# Questions about a minibinder and its target

The target is BTB/POZ domain-containing protein 6-like, from Sitodiplosis mosellana.

Target sequence: MQSKSDTTNTSPGIELISISMVNTSNGLVRTYDNCVVSSSIENLYLDARTADVNFVFGSSGDDGEHVPAHKNLLSITSDVFRAMFYGEWKVSGDIHMNTGHKEFLQTAPAFKEFLQYFYLKSVTLTAGNVAEVMGLGHRYNVANCFKACLEFISDSLTIDNVCIGYALAILYEQTELKMRCERMIILNTSA

Starting binder sequence: VSKANFMLFLEAMAEIDSPRLLRGLARQKRKFYKGAREQFSDEEIEEMERRVEERVRERRRRRR

Predicted starting complex, target first:
Amino acid sequence: MQSKSDTTNTSPGIELISISMVNTSNGLVRTYDNCVVSSSIENLYLDARTADVNFVFGSSGDDGEHVPAHKNLLSITSDVFRAMFYGEWKVSGDIHMNTGHKEFLQTAPAFKEFLQYFYLKSVTLTAGNVAEVMGLGHRYNVANCFKACLEFISDSLTIDNVCIGYALAILYEQTELKMRCERMIILNTSA
Amino acid sequence: VSKANFMLFLEAMAEIDSPRLLRGLARQKRKFYKGAREQFSDEEIEEMERRVEERVRERRRRRR
């Protein structure tokens, strides 16, 4: 049993220590926490010095922007990345992002925001980035990120953004969102 | 208006078959095109329209 008084065991300065102390039939057991680990992972975000993969963004004839990342961190959260980097037919070299019909949803800024979900505790969604982040969540099978984008769109739906919501609902087969958009459009024209 | 959002708007307009829904979006259509003309050339807008129409046509073909 641990209490809020754990703070009395915290070392001052550089190191944080959480202690639980339990007497068992096998003797004293102590657990010491490394509270620095999550901060250390954040330092890896976009760190080209330690990266082992680059995502390349650009148009045809490309002077592309490179976004560095870490295969193991991406693979923990995404089965698609895990298969890509550690599967039987794993991909080597740079990953070129502007191939296929959905290239307008795969910009470097949006991908950097999407990567925060892998390195940090959160992703920051705005009206300007949510469509692209949603596409990346779908492409890489990051279901909770995709659901967060869907929730953001649903909660922020207005007549001013309804076309965006409608297009995304069709693209990702979101029937409830599609119906809400249609209802909003019809009600906006009612006299 | 971003390129991505303008293209999504174009996707919505191309997918809608209902005259009632299209009439309900008249104001939004004017707003999106005003924003796009402030940022993109007429040639760029026409190219985006062509690309979207092609994608929508392909999507509908696959649904049949």
């Amino acid at each position: 049993m641990q209490s809020k008084s754990d703070t009395t065991n915290t070392s001052p300065g550089i190191e944080l220590i959480s202690i639980s102390m339990v007497n068992t039939s096998n003797g004293l057991v102590r657990t010491y926490d490394n509270c620095v680990v999550s901060s250390s992972i954040e330092n890896l975000y976009l760190d080209a010095r330690t990266a082992d993969v680059n995502f390349v963004f650009g148009s045809s004839g490309d002077d592309g922007e490179h976004v560095p990342a870490h295969k193991n961190l991406l693979s923990i959260t995404s089965d698609v990345f895990r298969a890509m980097f550690y599967g039987e037919w794993k991909v080597s070299g740079d990953i070129h992002m502007n191939t296929g019909h959905k290239e307008f949803l795969q910009t470097a800024p949006a991908f950097k925001e999407f990567l925060q979900y892998f390195y940090l505790k959160s992703v920051t969604l705005t009206a300007g980035n949510v469509a692209e982040v949603m596409g990346l969540g779908h492409r890489y099978n990051v279901a909770n990120c995709f659901k967060a984008c869907l929730e953001f769109i649903s909660d922020s739906l207005t007549i001013d953004n309804v076309c965006i919501g409608y297009a995304l609902a069709i693209l990702y087969e979101q029937t409830e969102l599609k119906m809400r958009c249609e209802r909003m459009i019809i009600l906006n024209t009612s006299a | 208006v971003s390129k991505a959002n303008f293209m999504l708007f174009l996707e919505a307009m191309a997918e809608i078959d209902s005259p009632r829904l299209l009439r309900g979006l008249a104001r939004q259509k004017r707003k999106f095109y005003k924003g796009a003309r402030e940022q993109f050339s007429d040639e760029e807008i026409e190219e985006m329209e062509r690309r979207v129409e092609e994608r929508v046509r392909e999507r509908r073909r696959r649904r049949r």

All structures and outcomes here are computed predictions, unverified by measurement.

## Along binder helices 1 and 2

Can you tell me how binding shifts, if at all, with Val1Pro+Met7Phe+Gln28Leu? It is predicted to shift downward, so the starting binder remains the template, the best design so far. On helix 2, Gln28 hydrogen-bonds to target Asp160; leucine cannot, and leans on target Cys163 instead. Position 7 keeps its contact with target Phe104, and position 1 has no steady partner, making the lost bond a plausible cause.

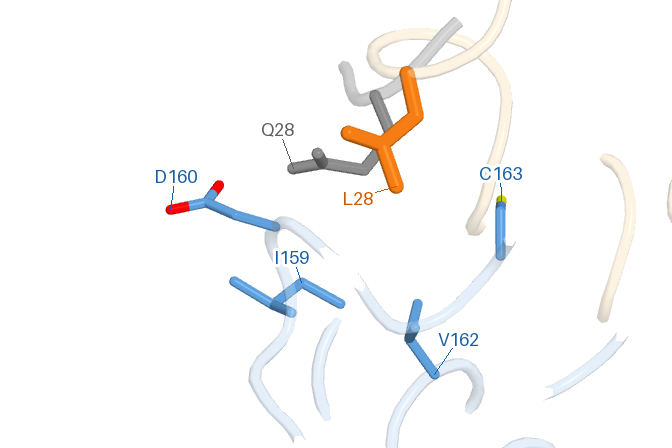
Gln28Leu near target Asp160 and Cys163, with the old side chain gray, the new one orange and target residues blue. Only one of the repeated predictions is pictured each time, with dashes for its possible hydrogen bonds; some don't hold up in repeat predictions, and the text doesn't count them.

Briefly: Glu11Asn+Leu25Val+Arg63Ile and binding? The model says they impair it. Val25 still reaches target Cys163 and Ile185, but positions 11 and 63 lose faint contacts. Binder Leu8 leaves target Ile164, Ala12 leaves target Cys163, and the Gln28 hydrogen bond breaks. The shorter valine may disturb the fit, though this trial does not isolate it.

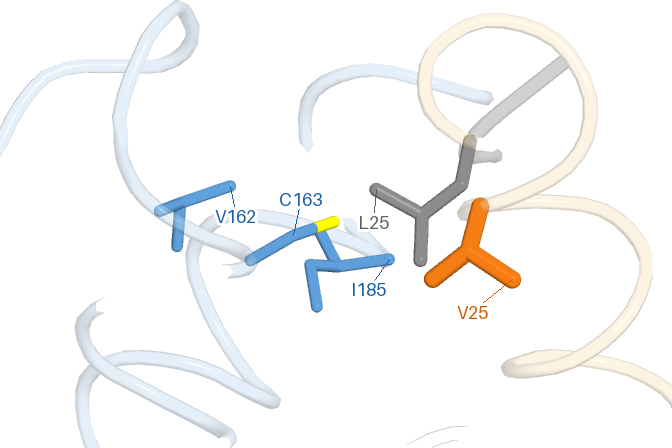
Leu25Val beside target Val162, Cys163 and Ile185.

Should we expect Asn5Ser+Met7Glu+Glu15Gln to keep, gain or lose binding? It is likely to lose binding. On helix 1, the smaller Ser5 only grazes target Ile164, and Glu7 gives up methionine's contact with target Phe104, while Gln15 stays against target Ile170. Thinner cover of this hydrophobic surface may be the cost, along with the Gln28 hydrogen bond, which breaks again.

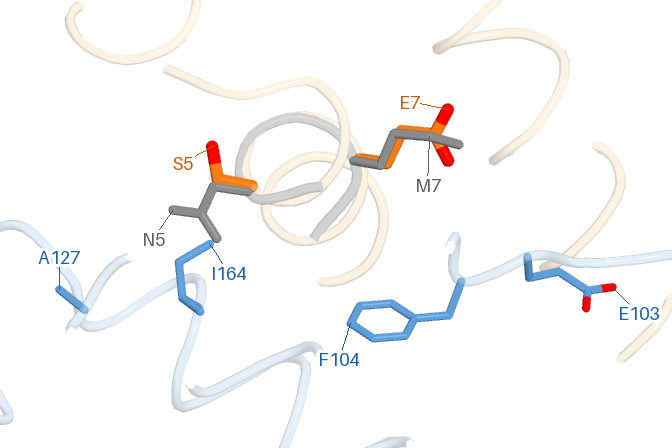
Asn5Ser+Met7Glu near target Phe104 and Ile164.

How would you describe the impact of Ala4Ile on binding? Positive, the model predicts. Alanine, near the start of helix 1, has no steady partner, whereas isoleucine reaches target Glu132. Even glutamate has a nonpolar stretch of side chain, which the larger residue may cover. Ala4Ile joins the template.

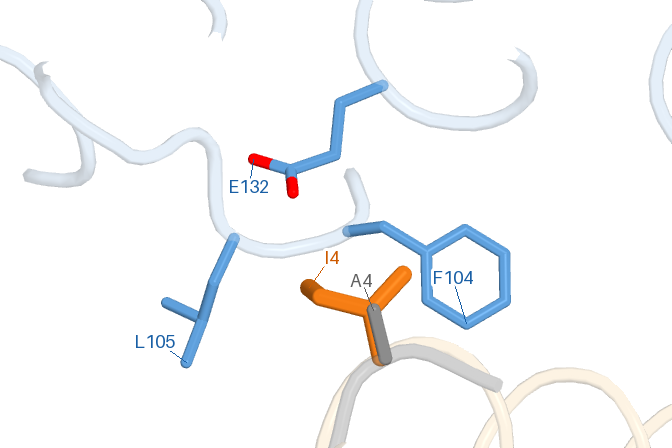
Ala4Ile with target Phe104, Leu105 and Glu132.

## Charged positions on helices 2 and 3

Which way does binding move, if at all, with Lys31Arg? It is predicted to stay about level, and the template keeps lysine. Lys31 forms a salt bridge with target Asp160; arginine touches the same residue without one. That bridge therefore seems dispensable.

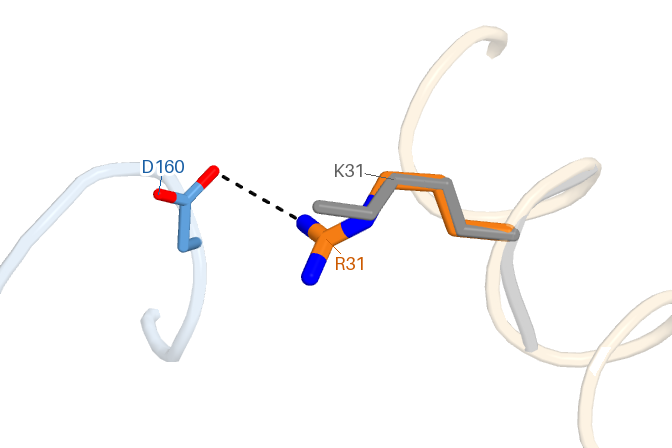
Lys31Arg beside target Asp160.

In short, what does Arg55Pro do to binding? It impairs it, by prediction. Helix 3 loses the contact between Arg55 and target Phe104, and binder Glu11 leaves that ring too. Proline lacks the backbone hydrogen that helical bonding needs, so the damage may extend to the helix itself.

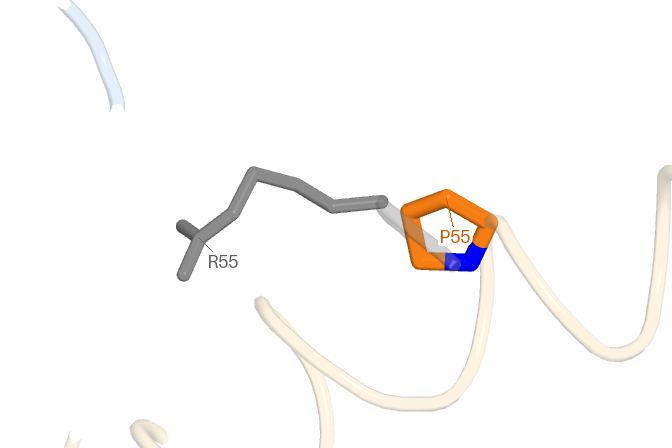
Arg55Pro, with the old binder laid onto the new pose and no target residue near enough to draw.

## Around the target's helical face

Would Ile4Leu+Glu15Arg+Gly24Gln keep, gain or lose binding? It is expected to lose binding. Yet Leu4 adds target Phe104 and Ala131, Arg15 retains target Ile170, and Gln24, where glycine only skims the surface, meets target Ile185 and hydrogen-bonds with Asn188. Against that, binder Glu11 loses target Phe104 and Leu21 loses target Glu182. The contacts do not clearly explain this result.

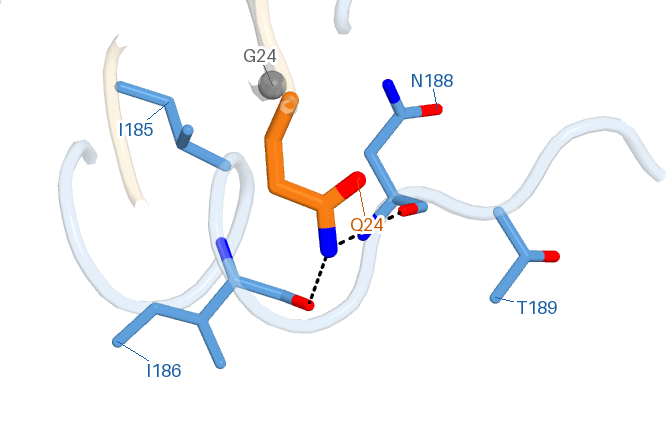
Gly24Gln among target Ile185, Ile186, Asn188 and Thr189.

What impact does Gln28Leu have by itself? A negative one on predicted binding. In this template, Gln28 only brushes target Ile159 and Asp160, so a broken hydrogen bond cannot be the whole story. Leucine settles against target Cys163, while binder Phe32 loses target Ile164 and Glu11 loses target Phe104. A polar residue may simply suit the neighborhood of an aspartate better.

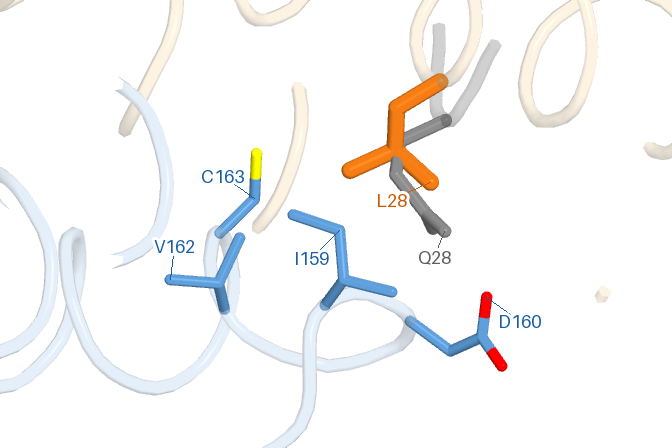
Gln28Leu with target Ile159, Asp160, Val162 and Cys163.

Can you say how binding shifts with Ile16His+Glu58Asn+Arg62Leu? It shifts far downward in the model. Ile16, in the loop after helix 1, rests against target Tyr166, which the more polar histidine scarcely reaches. Asn58 forfeits a salt bridge to target Lys102, binder Ala12 leaves target Cys163, and position 62 has no steady partner either way. Weaker hydrophobic packing at the loop is one plausible cause.

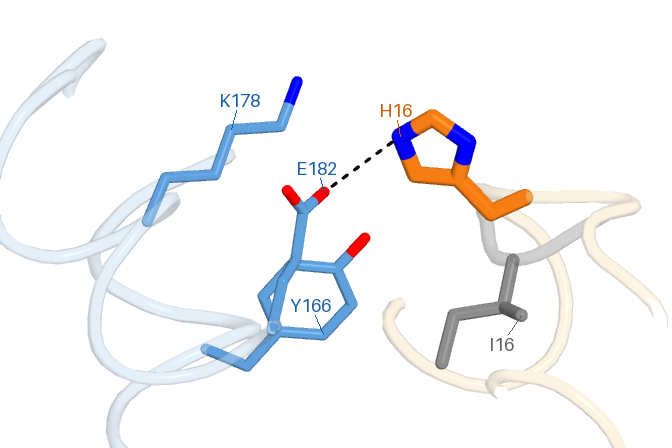
Ile16His near target Tyr166, Lys178 and Glu182.

Briefly: Glu11Gln+Phe32Val+Arg51Leu and binding? Essentially no predicted effect, so the template stands. Position 11 moves from target Phe104 to Ala167, Val32 falls short of target Ile164, and Leu51 drops a faint contact with target His101. Binder Gln28 gains a hydrogen bond to the backbone of target Asp160, perhaps offsetting the losses.

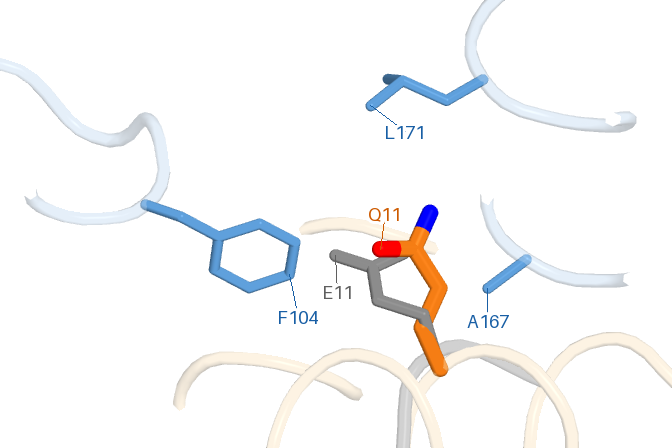
Glu11Gln with target Phe104, Ala167 and Leu171.

Is Glu15Lys+Arg55Ser+Arg59Met expected to keep, gain or lose binding? A loss is predicted. Lys15 still lies against target Ile170, but Met59 lacks arginine's light touch on target Ile170 and Leu171. Ser55 leaves target Phe104, as do binder Leu8 and Glu11. Uncovering that ring may contribute, but no single mutation can take the blame.

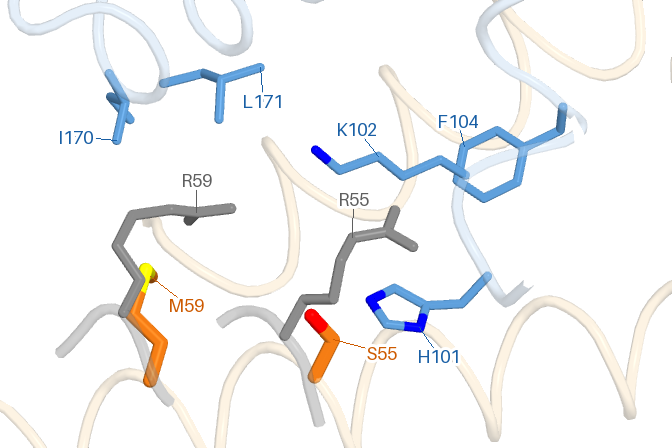
Arg55Ser+Arg59Met near target Phe104, Ile170 and Leu171.

How would you rate the impact of Met7Glu+Arg20Glu+Gly24Ala? Negative for modelled binding. Glu20 loses arginine's contact with target Ile186, although Glu7 closes on target Phe104 and Ala24 on target Thr189. Glutamate at position 7 now features in two setbacks, once touching the ring and once not, so a negative charge may suit this hydrophobic neighborhood poorly.

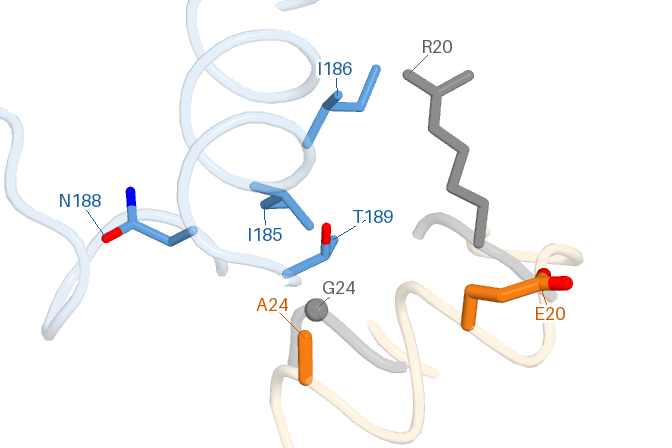
Gly24Ala+Arg20Glu beside target Ile185, Ile186, Asn188 and Thr189.

Does binding shift with Ala12Ile+Ile16Val+Glu58Leu? Hardly at all, by prediction, and the template is unchanged. Ile12 extends beyond target Cys163 to Tyr166 and Ala167, and Val16 keeps hold of target Tyr166. Leu58 loses the salt bridge to target Lys102, binder Lys31 loses its bridge too, and Leu25 leaves target Cys163. Since losing Glu58 is tolerated here, histidine becomes the stronger suspect in the earlier large drop.

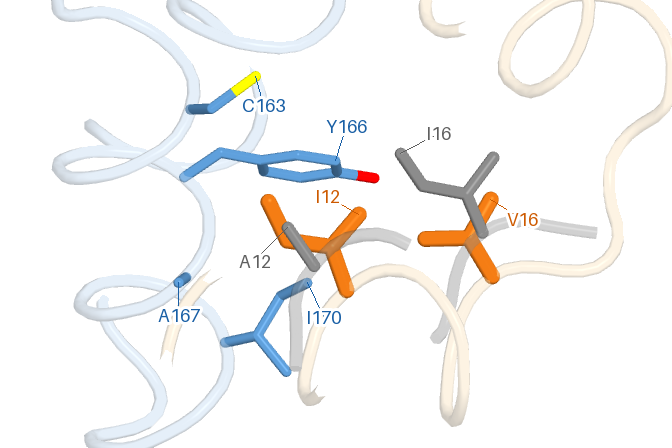
Ala12Ile+Ile16Val with target Cys163, Tyr166, Ala167 and Ile170.

## Beside the target's Phe104 loop

In a word or two, Met7Leu and binding? Little predicted effect, so methionine stays. Its glancing contact with target Phe104 vanishes with leucine, and binder Leu8 and Glu11 leave the ring as well, while Arg59 gains target Ile170. These contacts with the ring appear negotiable.

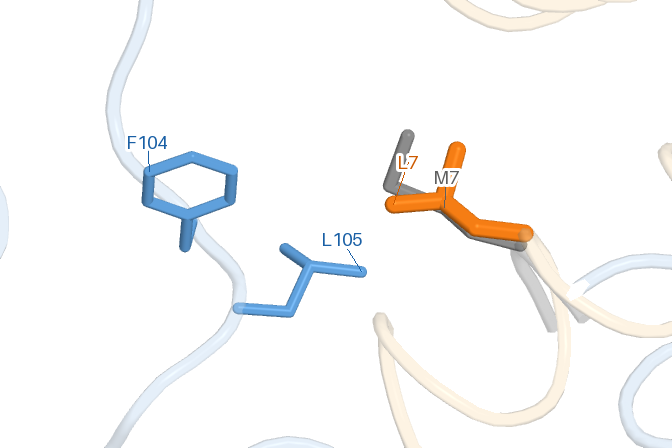
Met7Leu near target Phe104 and Leu105.

Would you expect Arg55Tyr to keep, gain or lose binding? It is predicted to keep it, and the template retains arginine. Tyrosine trades target Phe104 for His101, and binder Glu11 also parts from Phe104. Proline loses those same contacts and fares worse, which supports the idea that it harms the helix.

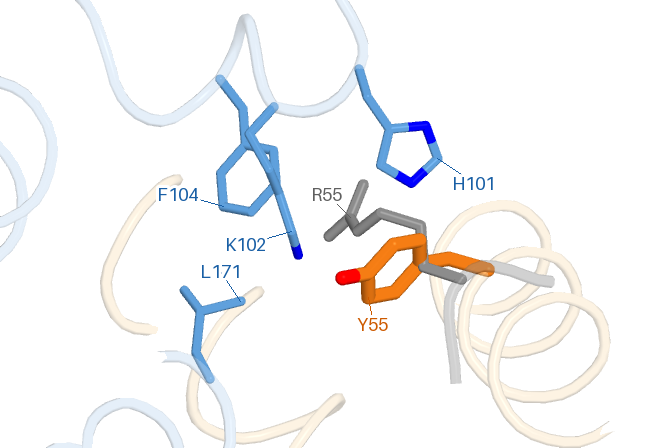
Arg55Tyr with target His101, Lys102, Phe104 and Leu171.

## The hydrophobic center and its rim

How would you describe the impact of Leu8Lys+Ala12Leu+Phe32Ile? Strongly negative for predicted binding. Leu8 nestles among target Phe104, Ile164, Ala167 and Leu168; lysine keeps only Leu168 and adds Ala131. Leu12 spreads to target Tyr166 and Ala167, Ile32 moves from target Ile164 to Cys163, and binder Glu15 loses target Ile170. Similar mutations at 12 and 32 are tolerated in earlier trials, so a charge in this hydrophobic patch is the likeliest cause.

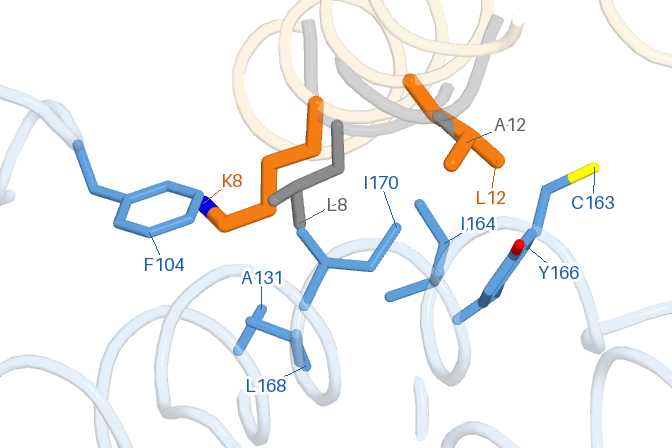
Leu8Lys+Ala12Leu amid target Phe104, Ala131, Cys163, Ile164, Tyr166 and Leu168.

Can you tell me how binding shifts, if at all, with Lys3Thr+Arg20Glu+Phe32Tyr? It is predicted to shift upward, and all three join the template. Thr3 gives up target Leu105, Glu20 retains target Ile186, and Tyr32 only brushes target Asp160 and Ile164. Binder Leu8 and Glu11 leave target Phe104. The contacts do not explain the gain, and no mutation earns sole credit.

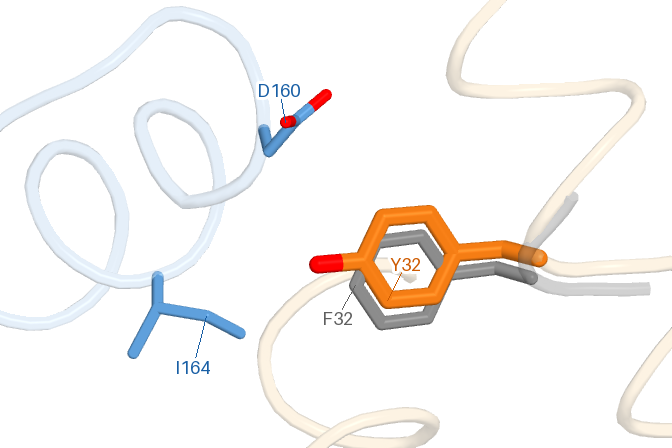
Phe32Tyr beside target Asp160 and Ile164.

Briefly: Ile4Met+Glu20Arg+Tyr33Phe and binding? They impair it in the model. Met4 adds target Phe104 and Ala131, Arg20 stays against target Ile186, and position 33 has no steady partner. Binder Leu8 regains target Phe104, but Arg63 loses a salt bridge to target Glu173, which may matter. As with Leu4, wider contact at position 4 does not rescue the combination.

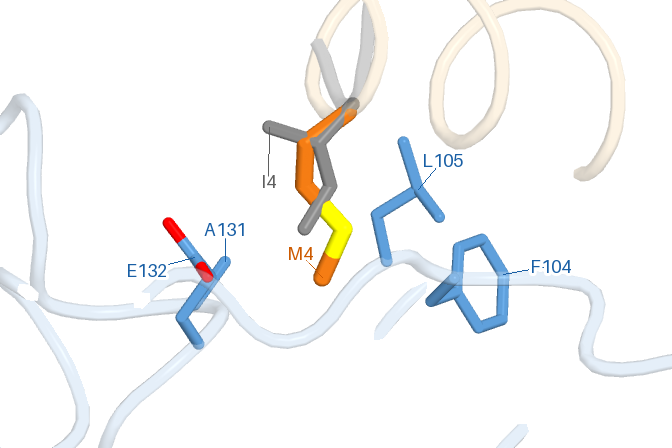
Ile4Met with target Phe104, Leu105, Ala131 and Glu132.

## The whole interface

The best design carries Lys3Thr+Ala4Ile+Arg20Glu+Phe32Tyr. It is predicted to be far better than the start, and its interface is modelled with confidence.

Final binder sequence: VSTINFMLFLEAMAEIDSPELLRGLARQKRKYYKGAREQFSDEEIEEMERRVEERVRERRRRRR

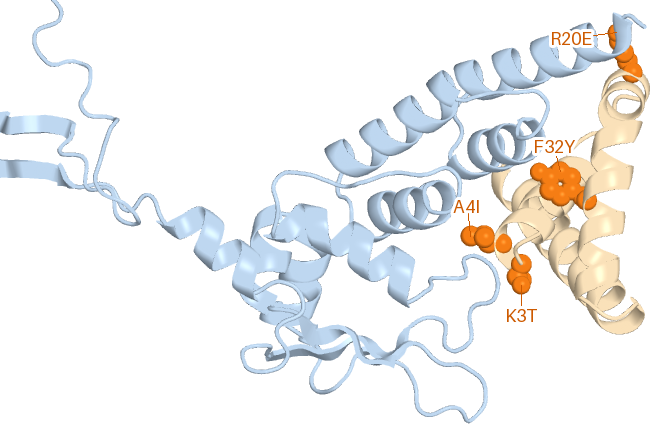
The final complex, with the target pale blue, the binder pale orange and side chains that differ from the start as orange spheres.

So what does this target want? The predictions favor hydrophobic side chains on its helices: binder Leu8 against target Ile164, Ala167 and Leu168; Phe9 and Ala12 against target Cys163; isoleucine or valine at 16 against target Tyr166; and Leu21 and Leu25 around target Ile185. Isoleucine at 4, reaching target Glu132, is the only gain traced to a single mutation.

At the rim, they favor polar binder residues: Gln28 and a positive residue at 31 beside target Asp160, and possibly Arg63 beside target Glu173. Binder Thr3, Glu20 and Tyr32 are supported as a set.

They argue directly against leucine at 28 and proline at 55, and, from combined mutations, against lysine at 8, histidine at 16 and perhaps glutamate at 7. Extra contacts alone do not promise better predicted binding.